Designing a nanobody against a plasmid stabilization protein

The target is a plasmid stabilization protein from unclassified Acidobacteriota, or possibly one domain of it: MNVSEPASLELTEAVRWYEERRPGWGSRLFDSVTDALTLIEAYSEIGSVRQGPFSARQFRVRGFPYVIVYRVRSDDIYVVAVAHTSRRPGYWSHRD

The starting nanobody, numbered sequentially along its chain, is: QVQLVESGGGLVQAGGSLRLSCAASGFIDSLDSMGWYRQAPGKEREFVAAINLLVDRTYYADSVKGRFTISRDNAKNTVYLQMNSLKPEDTAVYYCAVIRYSRPDDASSVKYWGQGTQVTVSS

The two are predicted to dock like this:
């Protein structure tokens, strides 16, 4: 599994945002993201297929308004975004 | 690419202390940890300690809990291993590592290894 630099930065920003507002909540978000990634690694088709040009899949981060946007490649899983659910669908589509 | 440069190894008497440093160059994924593995002659590499740089979560092997402390420099991708109450069985080559999020105590989770630094504890 490979996590893109933009997705890594999105996670960093989200964790810091939650931690600043409520101590310990950044760590809870981090744990929920890592749990989601563990499931995706074990079950690569668990995420919903997104309609559009990239065959991306989405998997909800439990307990937080975030989704993991990822693609299943021939040799690995590529995490494209850690996307807040309020953002425009497909804003990450230029990421490759 | 990430390059890892260890320093601080050496010879110390049993009961003494030593501090290892590891500096990373390049991008480290916010999900990953930095930490240390060690390898004694004739043995497999074993996990020692790790810290996640985003959430500051620390992990220790049972054999070093209470004696070793991992920490980091907030301004740089640098981690430190403070080793106190050293024993001859701590003698090993200590490897800095960047470790993917899943299992910090599993060597197959290591993405990047350092070159290693020798720690020798005399009785």
């Amino acid at each position: 599994m490979n996590v893109s630099e933009p997705a890594s930065l999105e996670l960093t920003e989200a964790v810091r945002w939650y931690e600043e507002r409520r101590p310990g909540w950044g760590s809870r978000l981090f744990d929920s993201v890592t749990d989601a990634l563990t499931l995706i690694e074990a079950y690569s088709e668990i995420g919903s297929v997104r309609q559009g040009p990239f065959s991306a899949r989405q998997f909800r981060v439990r307990g937080f308004p975030y989704v993991i946007v990822y693609r299943v490649r021939s040799d690995d899983i590529y995490v494209v975004a850690v996307a807040h659910t309020s953002r425009r669908p497909g804003y990450w589509s230029h990421r490759d | 690419q990430v390059q890892l440069v260890e320093s601080g190894g050496g010879l110390v008497q049993a009961g003494g202390s030593l501090r290892l440093s590891c500096a990373a160059s390049g991008f480290i994924d916010s999900l990953d940890s930095m930490g240390w593995y060690r390898q004694a002659p004739g043995k497999e590499r074993e996990f020692v300690a790790a810290i996640n740089l985003l959430v500051d979560r620390t992990y220790y092997a049972d054999s070093v809990k209470g004696r070793f402390t991992i920490s980091r420099d907030n301004a740089k991708n640098t981690v430190y291993l403070q080793m106190n109450s050293l024993k001859p069985e701590d003698t090993a080559v200590y490897y800095c590592a960047v470790i993917r999020y899943s299992r910090p105590d599993d060597a197959s989770s290591v993405k990047y290894w350092g070159q290693g630094t020798q720690v020798t504890v005399s009785s």

All structures and binding effects here come from computation, not experiment.

The first variant is D29N/S102T. The binder's D29, in CDR1, rests against target V3 and hydrogen-bonds to target S8, while S102, in CDR3, has no stable contact. Is the pair predicted to be affinity-enhancing, affinity-reducing or affinity-neutral?

Result: Affinity-enhancing in the model, and this becomes the best design so far. N29 stays against V3 and trades the S8 bond for one to the V3 backbone, while T102 only grazes target E41. An amide can donate a hydrogen bond where a carboxylate cannot, which may help, but neither replacement is tested alone.

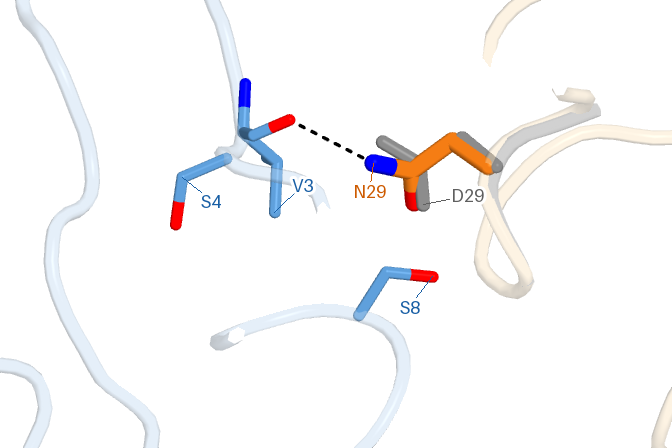
D29N beside target V3, S4 and S8, with the old side chain gray, the new one orange and target residues blue. The close-ups each come from a single predicted structure, whose polar contacts are dashed; some don't hold up in repeat predictions, and the text doesn't count them.

The binder's V55, in CDR2, lies against target F30. How would you characterise the predicted impact of V55M on the bound state?

Result: It is essentially unaltered, so V55 stays. Methionine touches target F30 and S27, and binder R57 gains a hydrogen bond to that serine, but binder N52 loses touch with F30. The gains and the loss may cancel.

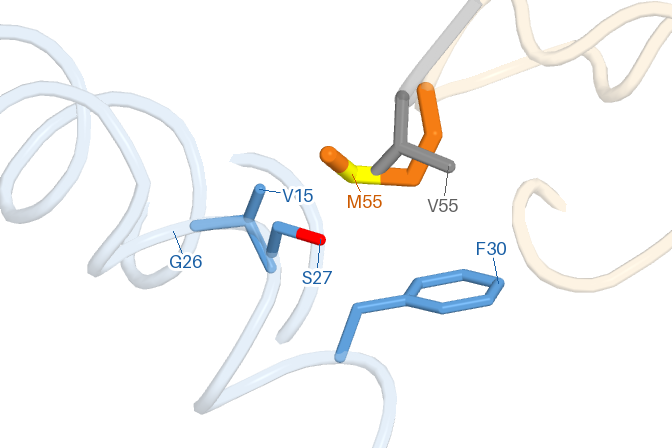
V55M with target V15, G26, S27 and F30.

The binder's F27, in CDR1, sits against E5 and S8 on a target helix. If the binder carried F27R, would its predicted binding get stronger?

Result: No, it is predicted to weaken, and F27 stays. Arginine touches E5 and forms a salt bridge with it, but leaves S8. The charge pair apparently cannot replace a flat ring lying across the helix.

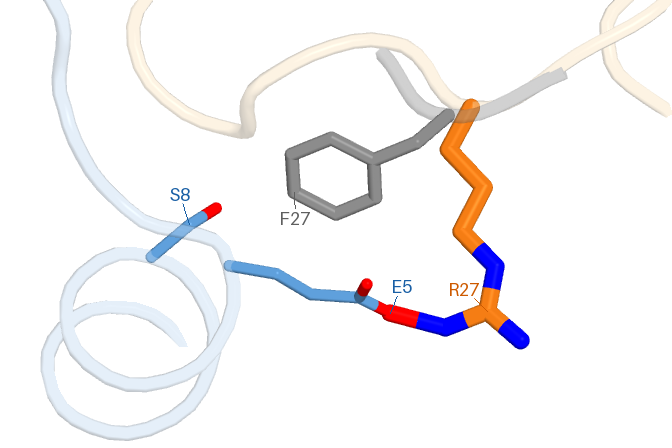
F27R with target E5 and S8.

In CDR2, the binder's L54 nestles against target T12, V15 and F30. Would you classify the predicted effect of L54F as affinity-enhancing, affinity-reducing or neutral?

Result: Strongly affinity-reducing in the model, so it is dropped. Phenylalanine keeps T12 and V15 but loses target F30. The rigid ring is probably too bulky for this space.

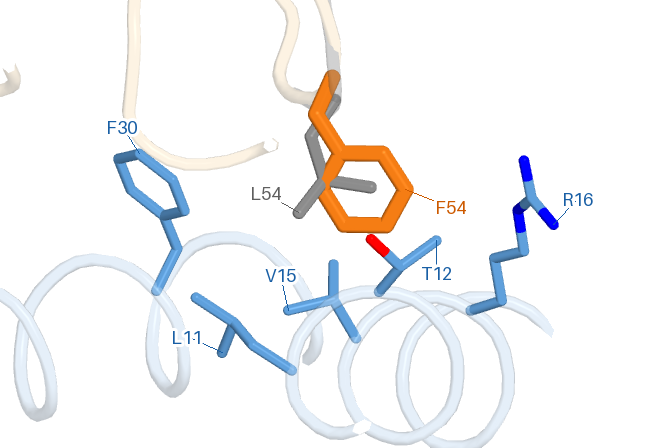
L54F with target L11, T12, V15, R16 and F30.

F27E puts an acid in place of the binder ring that covers target E5 and S8. What is it predicted to do to the interaction?

Result: It loosens the modelled interaction and is set aside. Glutamate finds no lasting contact, and binder N29 no longer rests against target V3. Repulsion from E5 may add to the cost of losing the ring.

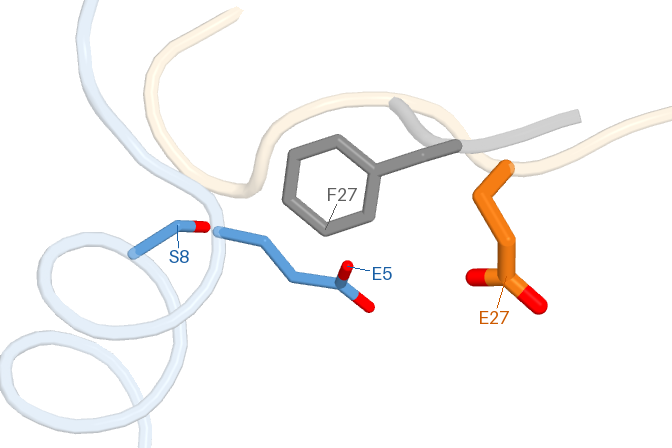
F27E with target E5 and S8.

The binder's R100, in CDR3, forms a salt bridge with target E41. In predicted binding, is R100S an improvement or a regression over the best design so far?

Result: Neither; it performs on par, and R100 remains. Serine makes no persistent contact, so the salt bridge seems to be worth little, as is common for charge pairs exposed to water.

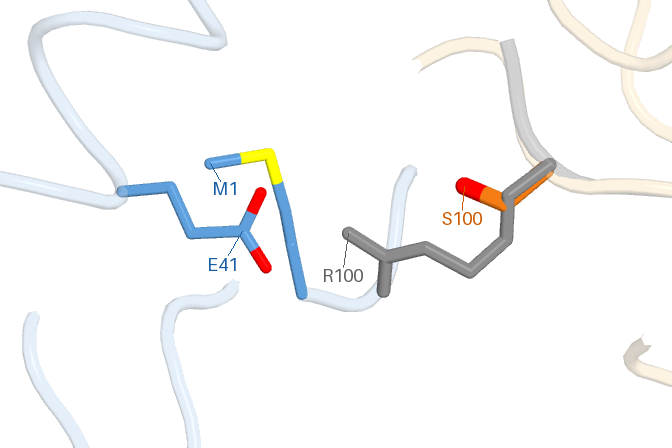
R100S with target M1 and E41.

The binder's N52, in CDR2, leans on target F30. Would you categorise N52K as likely to be affinity-enhancing, affinity-reducing or affinity-neutral?

Result: Affinity-neutral by prediction, so N52 is retained. Lysine also meets target F30, perhaps through its hydrocarbon stem. Binder L54 now reaches target L11 and binder R57 hydrogen-bonds to target S27, without a net benefit.

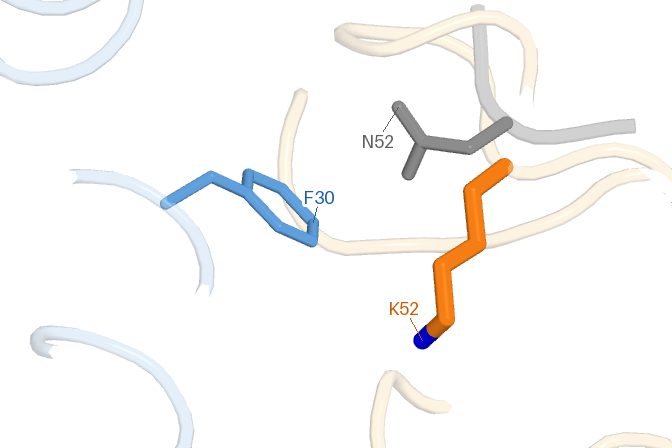
N52K with target F30.

The binder's S30, in CDR1, hydrogen-bonds to target S8, with the backbones of both taking part, and to target T12. Its Y101, in CDR3, lies on target T34 and L37 and hydrogen-bonds to E41. How would you characterise the predicted impact of S30M/Y101H on the bound state?

Result: The modelled bound state is destabilised, and the variant is discarded. M30 keeps only its backbone bond to S8, and H101 merely brushes T34, although binder L54 picks up target L11. Methionine may be too long and histidine too small, but their effects cannot be separated.

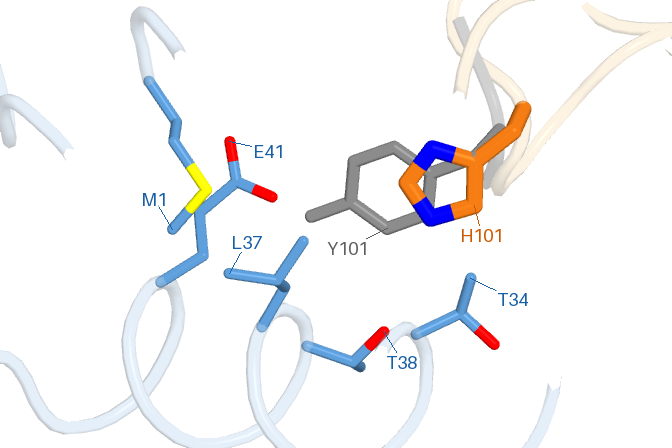
Y101H with target M1, T34, L37, T38 and E41.

F27I/Y101D replaces both the binder ring on target E5 and S8 and the one on target T34, L37 and E41. Would predicted binding get stronger?

Result: No, it is expected to weaken, so both rings stay. I27 hardly reaches E5, and D101 leaves tyrosine's partners, just skimming target F30. Either loss could matter, and an acid is an unlikely match for hydrophobic L37 or acidic E41.

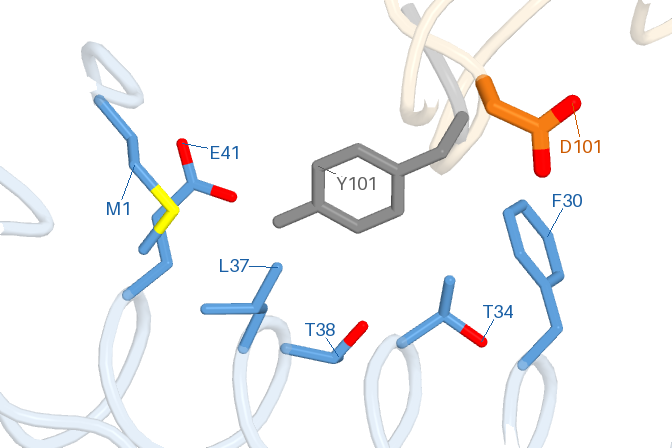
Y101D with target M1, F30, T34, L37, T38 and E41.

L54V shortens the binder leucine that touches target T12, V15 and F30. Would you classify this variant as affinity-enhancing, affinity-reducing or neutral in the model?

Result: Neutral by prediction, and L54 remains. Valine holds T12 and V15 and lets go of target F30. Phenylalanine has those same contacts, so its large penalty more likely reflects bulk than the missing F30 contact.

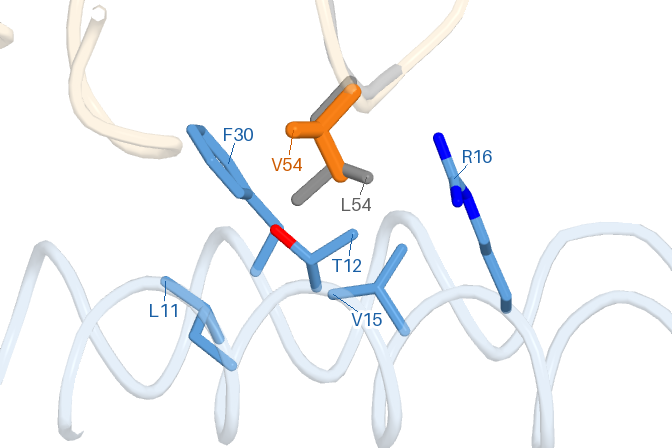
L54V with target L11, T12, V15, R16 and F30.

F27I/S30F alters two CDR1 residues, the ring against target E5 and S8 and the serine bonded to target S8 and T12. What is it predicted to do to the interaction?

Result: It loosens the modelled interaction and is not kept. I27 has no stable contact, F30 of the binder only grazes S8 and T12, and binder N29 no longer lies against target V3. The loop may be pushed off the target, though neither replacement can be blamed alone.

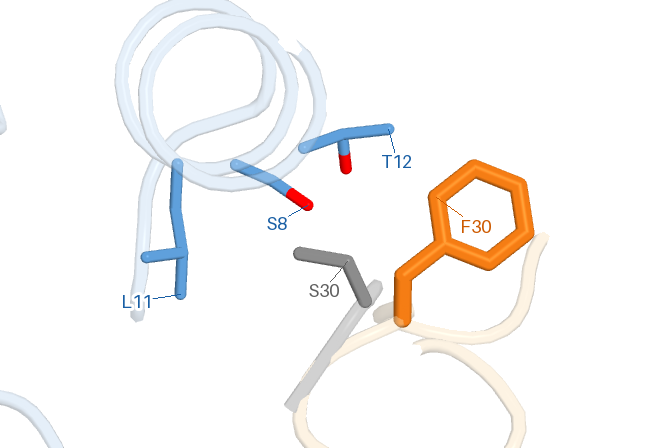
S30F with target S8, L11 and T12.

F27S puts a small polar residue where the binder's ring meets target E5 and S8. In predicted binding, is it an improvement or a regression?

Result: A predicted regression, so F27 again stays. Serine makes no lasting contact. With positive, negative and neutral replacements all faring worse, the common cause is probably the loss of the ring's broad surface.

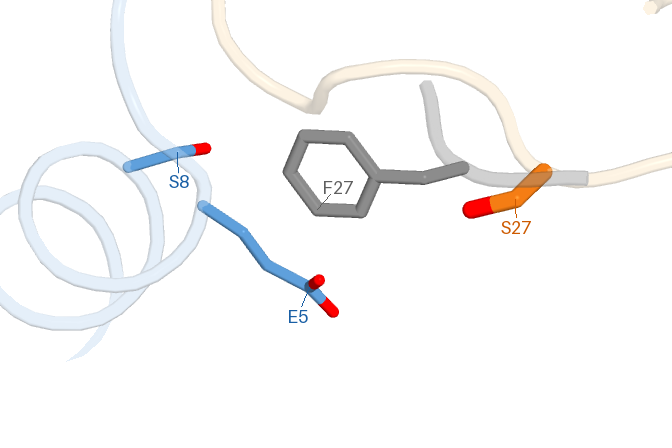
F27S with target E5 and S8.

L54T places a short, hydroxyl-bearing side chain where the binder's leucine meets target T12, V15 and F30. Is it predicted to be affinity-enhancing, affinity-reducing or affinity-neutral?

Result: Affinity-enhancing in the model, and T54 joins N29 and T102 in the best design so far. Threonine touches target V15 and F30 and gives up T12. Valine is similar in size yet brings no gain, so the hydroxyl may suit a partly exposed spot. No new hydrogen bond to the target appears, and the contacts do not fully explain the gain.

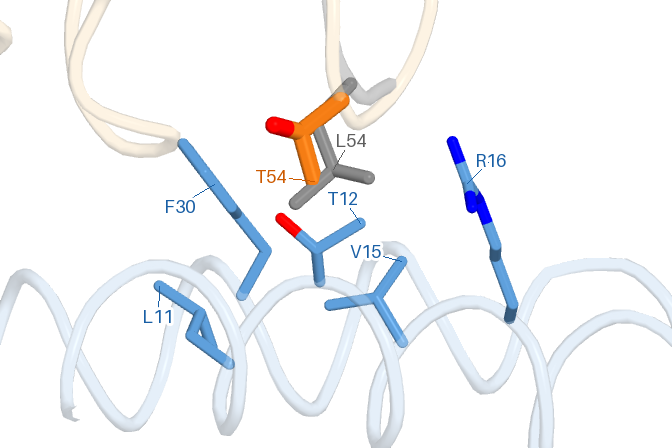
L54T with target L11, T12, V15, R16 and F30.

The binder's N52 rests on target F30, while its R103, in CDR3, has no regular partner on the target. How would you characterise the predicted impact of N52V/R103N on the bound state?

Result: The modelled bound state is destabilised, and neither replacement is adopted. V52 still touches target F30, N103 stays out of contact, and binder R57 gains a hydrogen bond to target S27. These contacts do not account for the decline, which could come from either replacement.

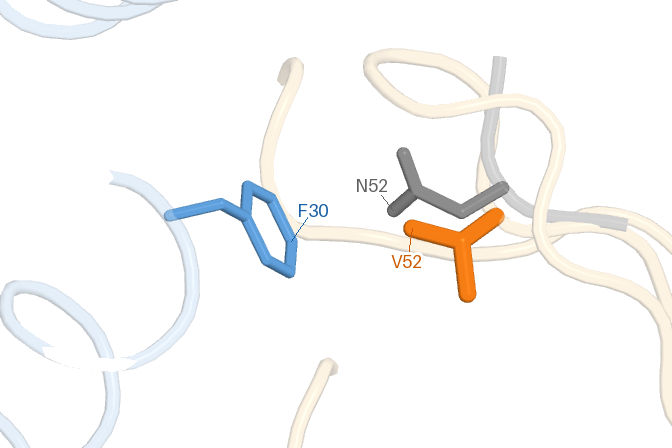
N52V with target F30.

In the best design so far, the binder's S30 sits against target S8 and hydrogen-bonds to it through both side chain and backbone. If the binder carried S30A, would its predicted binding get stronger?

Result: Yes, it is predicted to strengthen, and A30 is carried forward. Alanine keeps the backbone bond and fits against S8 and now target L11. A methyl group beside leucine probably serves better than a hydroxyl that must shed water to bind.

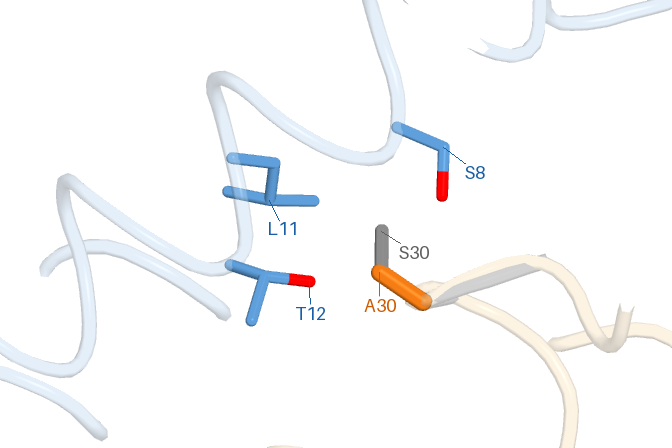
S30A with target S8, L11 and T12.

The binder's D56, in CDR2, makes no stable contact, while Y101 lies on target T34 and L37 and hydrogen-bonds to E41. Would you classify the predicted effect of D56G/Y101W as affinity-enhancing, affinity-reducing or neutral?

Result: Neutral in the model, so the variant is not taken up. G56 also stays clear of the target. W101 covers T34 and L37 without the E41 bond, and binder L31 loses target V3. A large ring may be enough here, unless the glycine masks an effect.

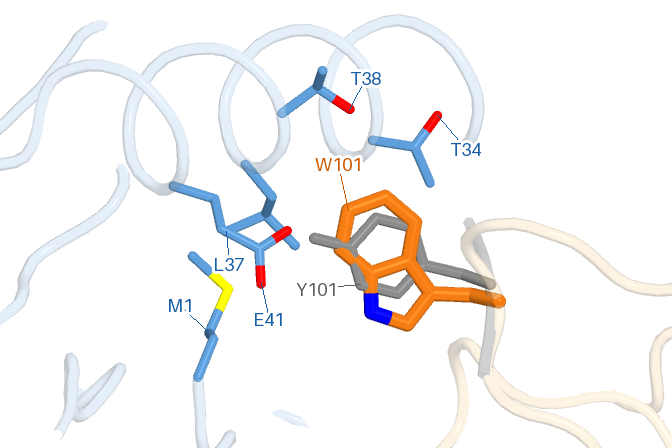
Y101W, from the D56G/Y101W variant, with target M1, T34, L37, T38 and E41.

What is Y101W alone predicted to do to the interaction, replacing the binder tyrosine that meets target T34, L37 and E41?

Result: Nothing notable; the modelled interaction holds, and Y101 stays. Tryptophan spans T34, L37 and T38, while the E41 bond and binder L31's contact with target V3 are again lost. The wider ring may offset those losses, and the similar outcome suggests D56G matters little.

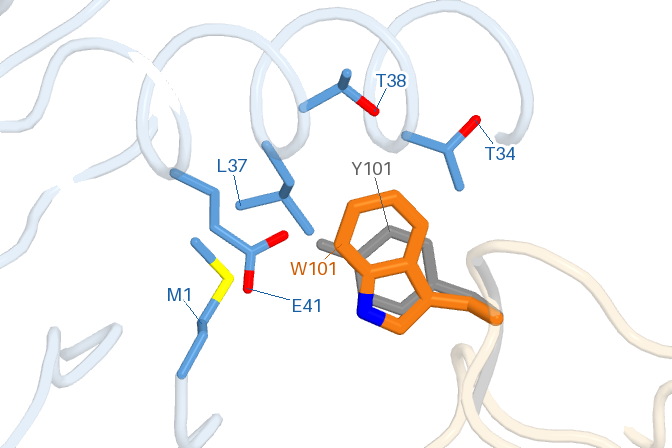
Y101W with target M1, T34, L37, T38 and E41.

The best design overall carries D29N/S30A/L54T/S102T and is predicted to bind far better than the start, with a confidently modelled interface: QVQLVESGGGLVQAGGSLRLSCAASGFINALDSMGWYRQAPGKEREFVAAINLTVDRTYYADSVKGRFTISRDNAKNTVYLQMNSLKPEDTAVYYCAVIRYTRPDDASSVKYWGQGTQVTVSS

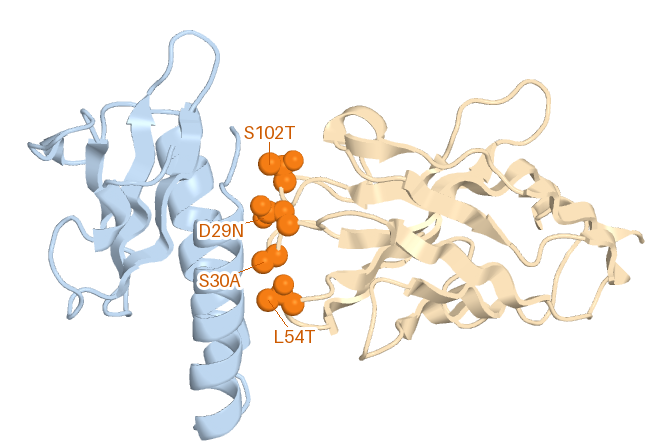
The final complex, with the target pale blue, the binder pale orange and side chains that differ from the start as orange spheres.

Against this largely helical site, the predictions favor close packing over charge pairs. In CDR1 they favor phenylalanine at 27 across target E5 and S8, and alanine at 30, bonded through its backbone to S8 and tucked against L11. Binder N29 bonds to the backbone of target V3, though its benefit is seen only together with T102. Binder L31, never replaced, touches target V3, L11, F30 and L37.

In CDR2, binder positions 52, 54 and 55 gather around target F30. The predictions favor compact threonine at 54 and tolerate lysine at 52 or methionine at 55, while binder R57 keeps an untested salt bridge to target D31. In CDR3 they favor a large aromatic at 101, tyrosine or tryptophan, over target T34 and L37, and the salt bridge from binder R100 appears dispensable.

The predictions argue most strongly against a bulky ring at 54, and clearly against charged or small residues at 27. Large side chains at 30 and histidine or aspartate at 101 also look unfavorable, although those appear only in paired replacements.